Student: How can a small helical binder cover a site where hydrophobic side chains lie among amides and charges, which need partners once water is displaced? The target is the GST C-terminal domain of rat maleylacetoacetate isomerase.

Target sequence: DPQKRAIVRMISDLIASGIQPLQNLSVLKQVGQENQMPWAQKAITSGFNALEKILQSTAGKYCVGDEVSMADVCLAPQVANAERFKVDLSPYPTISHINKALLALEAFQVSHPCRQPDTPA

Starting binder: SIRRLRRKYNYPSSKAILFAIVAYRLFKRAGMVSPEFDREGHRVISMMIRNGLPPGEQEDAFRALRSI

A model of the two together, with the target as the first chain:
Amino acid sequence: DPQKRAIVRMISDLIASGIQPLQNLSVLKQVGQENQMPWAQKAITSGFNALEKILQSTAGKYCVGDEVSMADVCLAPQVANAERFKVDLSPYPTISHINKALLALEAFQVSHPCRQPDTPA
Amino acid sequence: SIRRLRRKYNYPSSKAILFAIVAYRLFKRAGMVSPEFDREGHRVISMMIRNGLPPGEQEDAFRALRSI
Repeated sequence: DPQKRAIVRMISDLIASGIQPLQNLSVLKQVGQENQMPWAQKAITSGFNALEKILQSTAGKYCVGDEVSMADVCLAPQVANAERFKVDLSPYPTISHINKALLALEAFQVSHPCRQPDTPA
Repeated sequence: SIRRLRRKYNYPSSKAILFAIVAYRLFKRAGMVSPEFDREGHRVISMMIRNGLPPGEQEDAFRALRSI
């Protein structure tokens, strides 16, 4: 379905090009240690504000309907980062609902960084 | 090599990219993906690597992606 494919691509690109790169190591080093938390929080909340609205029209069980797509592969890691930067997710119930459904899947459970013994250090 | 990346790269953007790589690999191995998913998966994850990792760390991540 070309329309569904385009929607998946739009969401994937929003996250991978518009949200995640603002949190990369070189950017965080440039803003400085004391500024990293508020900078990452701002980048994530700005992106999630837009993403939440988009997902309200596209989501079913997952980001786009009821089938896992690359949008979901982009979303779950970004939610994990949001939690790591202590972003309040209460404004984003659609994002939270989708993430919960994704983390019920073995592929995302095994992949999730908090499940690895060497992650917290 | 994914185990090595998990140990070597312990900062938020590297963890997010590794999360995406492993999830993509596992969905692909489970047969739960379309050919379009495969094509988009490499494109999107390559973009995440280029935008999210320092140049010196990208080769290991690309190697992991290519093994998928």

Tutor: We can compare replacements in the binder, judging each candidate against the current lead. All structures and binding effects here are predictions, not experimental findings.

Student: What does Val22Glu do in helix 2?

Tutor: It is predicted to be beneficial and enters the current lead. Both side chains rest against target Ser111, while binder Arg6 stops packing against target Gln116, so the contacts leave the gain unexplained.

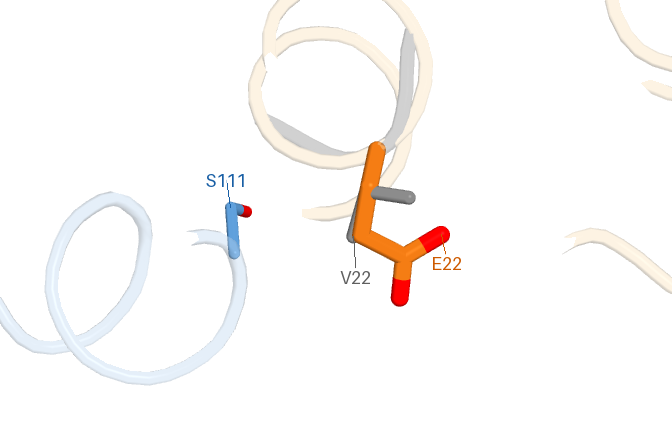
Val22Glu beside target Ser111, with the old side chain gray, the new one orange and the target blue. The close-ups each come from a single predicted structure, whose polar contacts are dashed; a bond that most other predictions lack is treated as absent in the text.

Student: And Lys15Leu, in the same helix?

Tutor: The prediction is neutral, so lysine stays. Leucine trades contact with target Arg84 for Pro113. Relief from neighboring positive charges may be offset by losing binder Pro12's backbone hydrogen bond to target Asn81.

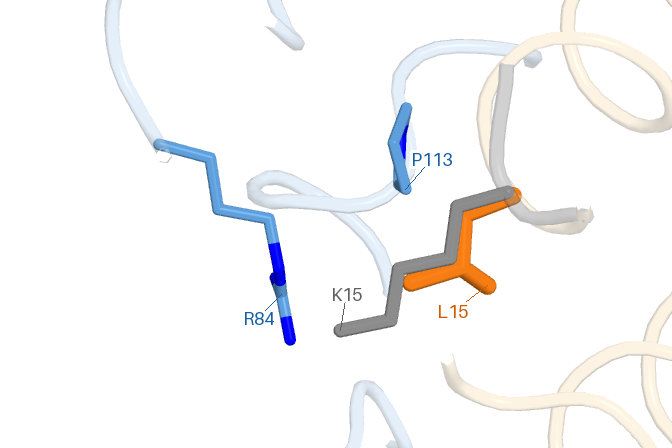
Lys15Leu with target Arg84 and Pro113.

Student: What about Ala16Arg in helix 2, with Pro54Ala in a loop?

Tutor: That candidate comes out behind. Alanine at 16 touches target Pro77; arginine also reaches Gln20 and Asn81 and hydrogen-bonds to Asn24. However, binder Pro12 and Ser13 lose contacts, suggesting crowding. Position 54 gives up only a faint contact with target Leu25, but may share the blame.

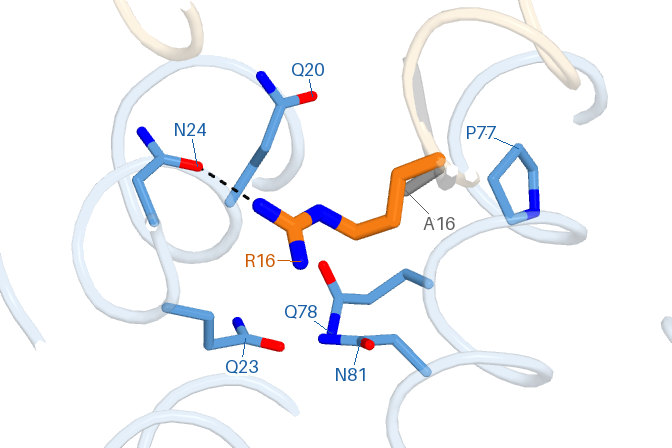
Ala16Arg among target Gln20, Asn24, Pro77 and Asn81.

Student: How does Ala20Ile fare in helix 2?

Tutor: It is predicted to be strongly deleterious. Alanine grazes target Val73 and Pro77. Isoleucine presses against that proline, and binder Pro12, Lys15 and Phe19 each lose contact with part of the target. The branched side chain probably wedges the surfaces apart.

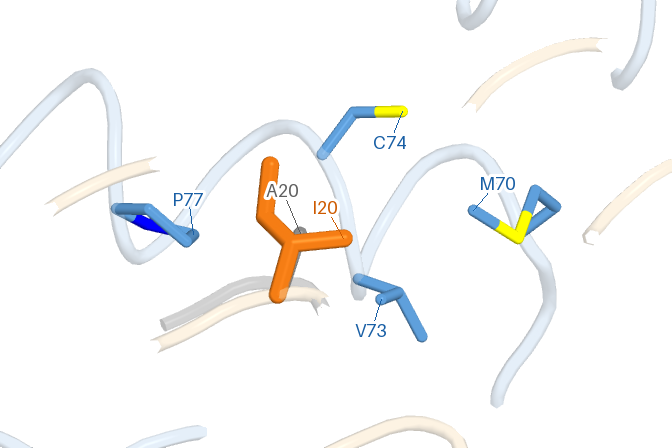
Ala20Ile near target Val73 and Pro77.

Student: Take Arg43Tyr with Ile45Asn, in helix 3.

Tutor: Together they fall far behind in the prediction. Tyrosine avoids repulsion from target Arg9 but forfeits the salt bridge to Asp13. Polar asparagine hardly reaches target Met70, which isoleucine covers. Either loss could matter.

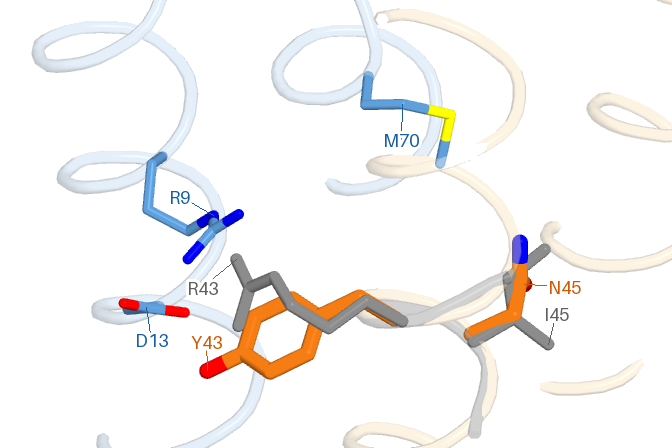
Arg43Tyr and Ile45Asn with target Arg9, Asp13 and Met70.

Student: And Phe37Tyr with Ile45Tyr, along that helix?

Tutor: The predicted effect is severely deleterious. Phenylalanine lies against target Ser69, Met70 and Val73, and isoleucine against Met70. This candidate cannot be placed reliably, so poor tolerance for extra bulk or hydroxyls is only a guess.

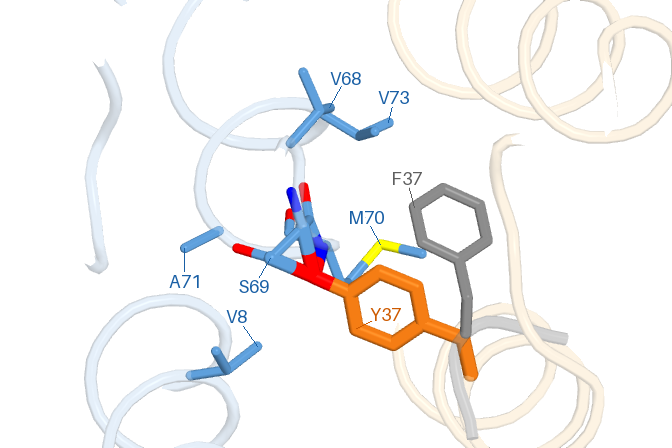
Phe37Tyr near target Ser69, Met70 and Val73.

Student: What happens with Ala16Gln?

Tutor: It comes out ahead in the prediction, joining Glu22 in the current lead. Glutamine keeps the contact with target Pro77, adds Gln20, and hydrogen-bonds to Gln78 and Asn81. Its amide can both donate and accept, which plausibly suits this polar patch and outweighs backbone hydrogen bonds lost elsewhere.

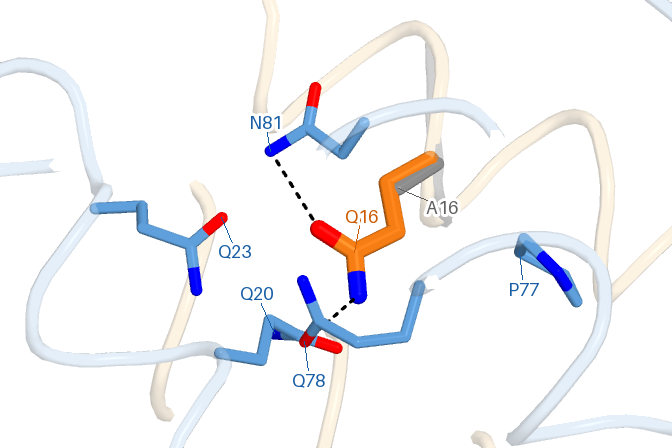
Ala16Gln among target Gln20, Pro77, Gln78 and Asn81.

Student: How about Tyr24Glu in helix 2, with Met32Arg in a loop?

Tutor: The pair is predicted to be deleterious. Glutamate retains little of the ring's contact with target Met70, and binder Phe27 loses target Leu105 and Phe108. Charge may suit this hydrophobic region poorly. Neither residue at 32 steadily touches the target, though an indirect effect is possible.

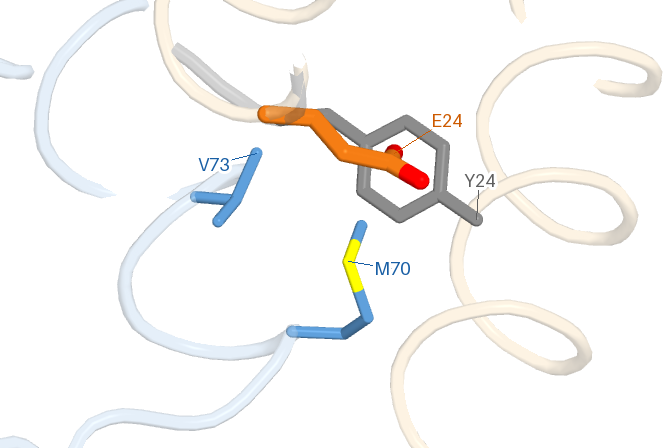
Tyr24Glu beside target Met70 and Val73.

Student: And Tyr24Phe, with the loop replacement Tyr11Ser?

Tutor: This candidate comes out ahead, and both replacements are carried forward. Serine gives up tyrosine's contact with target Leu25. Phenylalanine stays against target Met70, while binder Phe27 gains target Val73. Removing the hydroxyl at 24 may favor nonpolar packing, but neither replacement is tested alone.

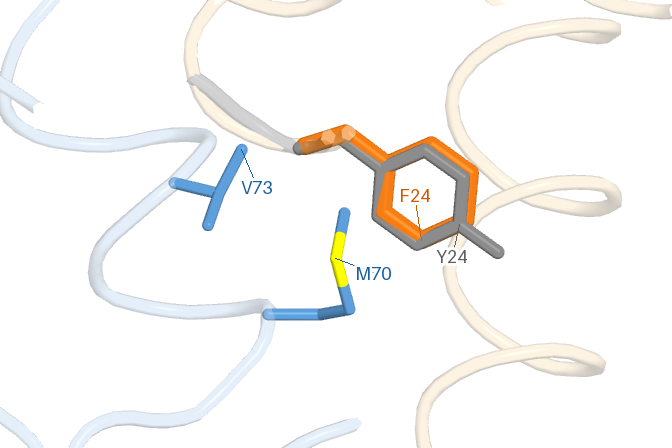
Tyr24Phe beside target Met70 and Val73.

Student: What of Pro12Leu in helix 2, with Gly41Val in helix 3?

Tutor: The prediction puts them far behind. Leucine keeps proline's contact with target Phe85 but swaps Arg84 for Gln23 and Asn81. Valine presses on target Met70, which glycine only skims. Binder Phe19 loses target Phe108, and binder Phe24 loses Met70, so bulk at either position may shift helix 2.

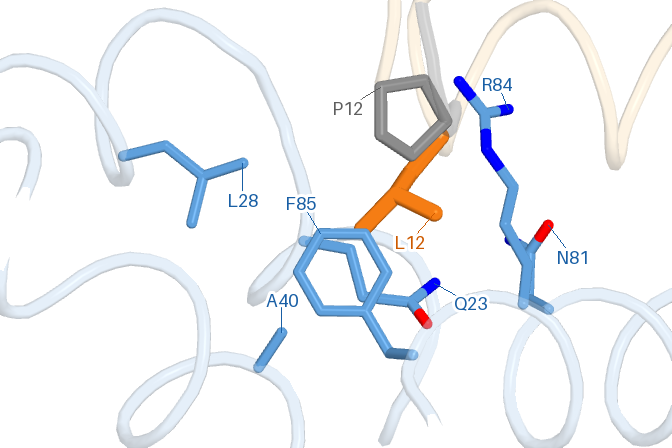
Pro12Leu with target Gln23, Asn81, Arg84 and Phe85.

Student: Suppose Lys15Val comes with Gly41Ala.

Tutor: That is predicted to be beneficial, and the current lead takes both. Position 15 leaves the like-charged target Arg84 for Pro113, while alanine still only skims target Met70. Binder Asn10, Pro12 and Ser13 gain hydrogen bonds to target Arg84, Asn81 and Asn24, respectively. Since Lys15Leu is neutral, charge removal alone seems insufficient; valine's shape or alanine's helix preference may contribute.

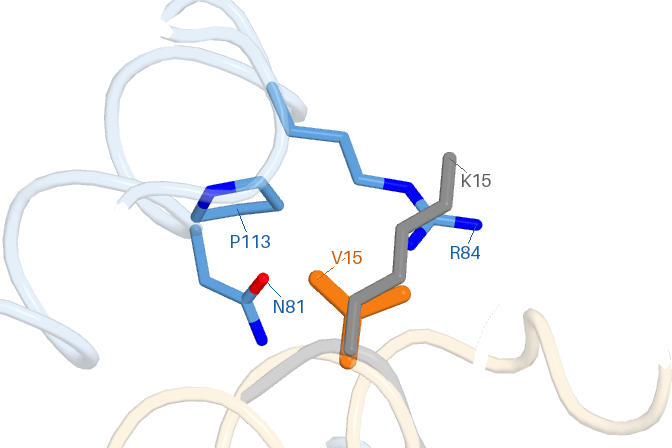
Lys15Val with target Asn81, Arg84 and Pro113.

Student: What do Ser13Ala in helix 2 and Gly52Ser in helix 3 do?

Tutor: They come out level and are not kept. Alanine loses the hydrogen bonds to target Asn24, while the new serine bonds to target Gln20 and Asn24, which glycine scarcely reaches. The effects may cancel.

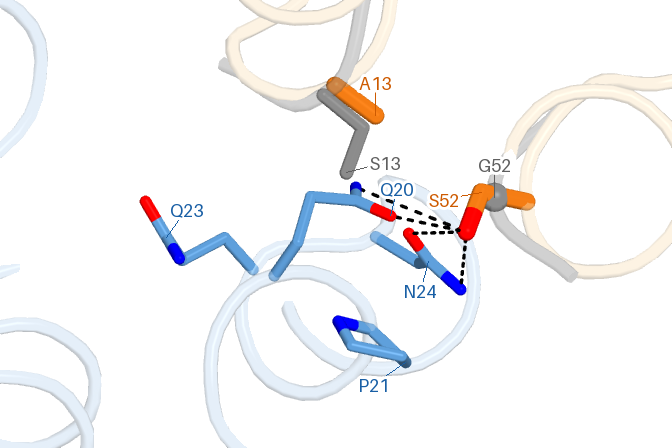
Ser13Ala and Gly52Ser around target Gln20, Gln23 and Asn24.

Student: And Gln16His?

Tutor: Histidine is predicted to be deleterious. It still lies against target Gln20, Pro77 and Gln78, but lacks the hydrogen bonds that glutamine now makes to Gln23, Gln78 and Asn81. Its rigid ring probably cannot align with those partners.

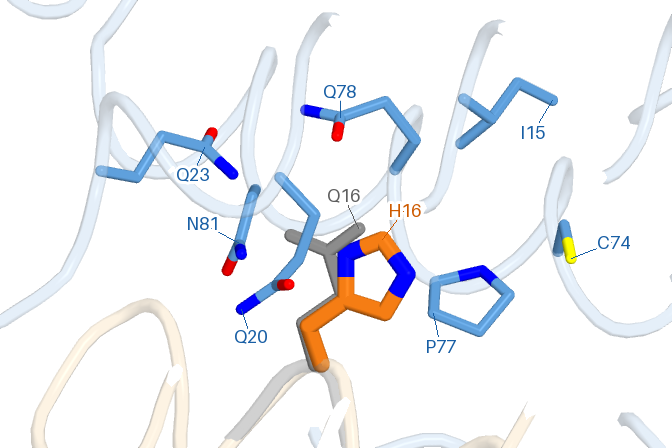
Gln16His among target Gln20, Gln23, Pro77, Gln78 and Asn81.

Student: How does Leu26Pro fare in helix 2?

Tutor: It comes out behind. Leucine spans target Ala107 and Val110, whereas proline reaches only Ala107. Lacking a backbone amide hydrogen, proline may also distort the helix.

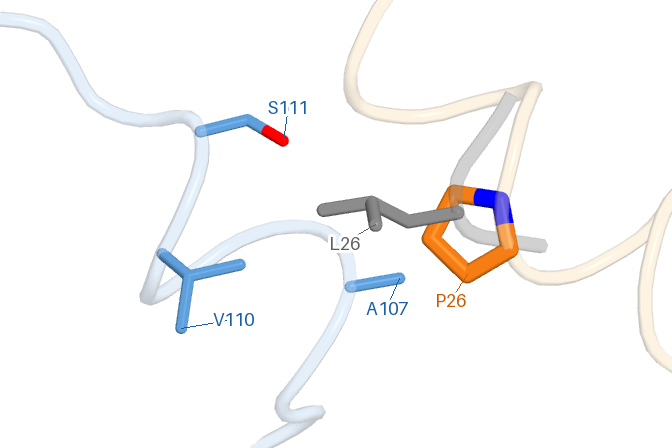
Leu26Pro near target Ala107, Val110 and Ser111.

Student: Consider Ile17Trp in helix 2, with Glu36Phe in helix 3.

Tutor: The combination is predicted to be deleterious. Despite its size, tryptophan touches target Gln20 less than isoleucine does. Phenylalanine meets target Arg5 and Val8 but sacrifices glutamate's salt bridge to Arg5. The added packing apparently fails to cover the losses.

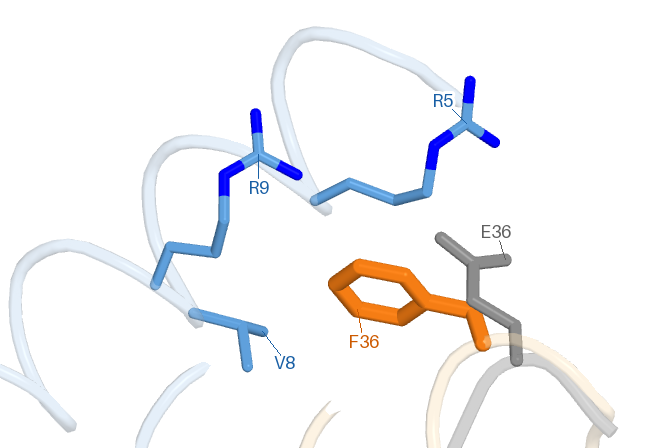
Glu36Phe with target Arg5, Val8 and Arg9.

Student: What about Met48His in helix 3?

Tutor: It is neutral in the prediction, so methionine remains. Both residues contact target Ala16 and Gln20. Histidine adds a hydrogen bond to the latter, perhaps just repaying the cost of shedding water.

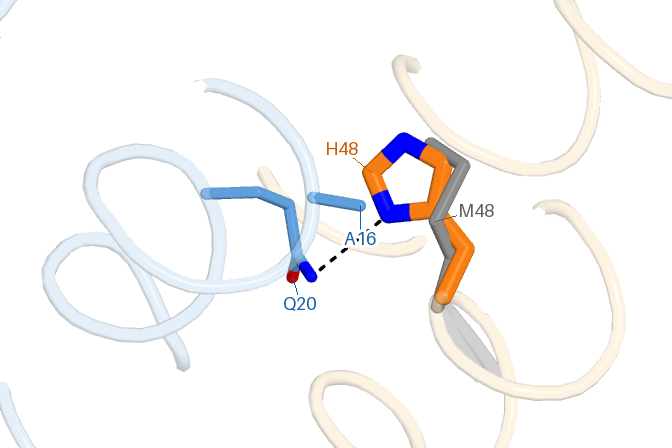
Met48His beside target Ala16 and Gln20.

Student: And Phe19His with Glu22Pro, in helix 2?

Tutor: They come out far behind. Histidine gains target Ala76 and a hydrogen bond to Ser111, but loses phenylalanine's contacts with Ala80, Phe108 and Pro113. Proline still touches target Ser111. Poorer hydrophobic burial, a strained helix or both could be responsible.

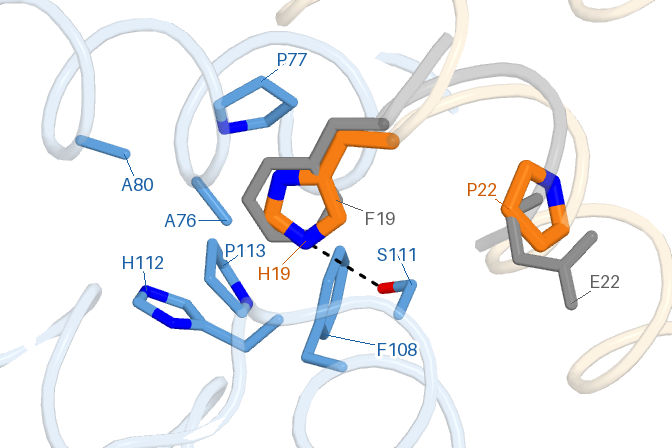
Phe19His and Glu22Pro with target Ala80, Phe108, Ser111 and Pro113.

Student: What does Met47Leu do in helix 3?

Tutor: It is predicted to be neutral and is left out. Methionine rests on target Asp13, while leucine merely brushes Asp13 and Ser17, suggesting that this packing contributes little.

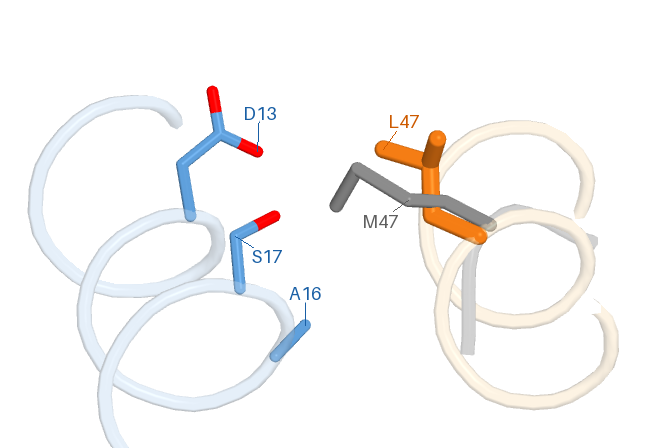
Met47Leu near target Asp13, Ala16 and Ser17.

Student: Which design ranks highest overall?

Tutor: The one carrying Tyr11Ser, Lys15Val, Ala16Gln, Val22Glu, Tyr24Phe and Gly41Ala. It comes out far ahead of the start, with a confidently predicted interface.

Its sequence: SIRRLRRKYNSPSSVQILFAIEAFRLFKRAGMVSPEFDREAHRVISMMIRNGLPPGEQEDAFRALRSI

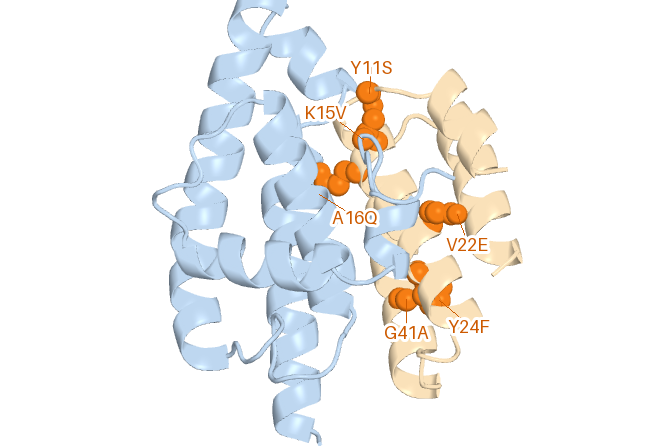
The whole final complex, with the target pale blue, the binder pale orange and side chains that differ from the start as orange spheres.

Student: So what does this target want from a binder?

Tutor: The predictions favor a hydrophobic core. Binder Phe19 sits among target Pro77, Phe108 and Pro113, binder Leu26 and Phe27 flank target Ala107, and binder Phe37, Val44 and Ile45 surround target Met70. Beside that core, they favor glutamine at binder position 16 to pair with the target's amides. Binder Glu36, Glu40 and Arg43 supply opposite charges for target Arg5, Arg9 and Asp13.

Elsewhere on the binder, they favor glutamate at 22 and a small residue at 20. Val15 with Ala41, and Ser11 with Phe24, are supported only as pairs. They disfavor bulk at 20, histidine at 16 and proline at 26. Less certainly, because those replacements come paired, they also disfavor polar groups in the core, valine at 41 and broken salt bridges.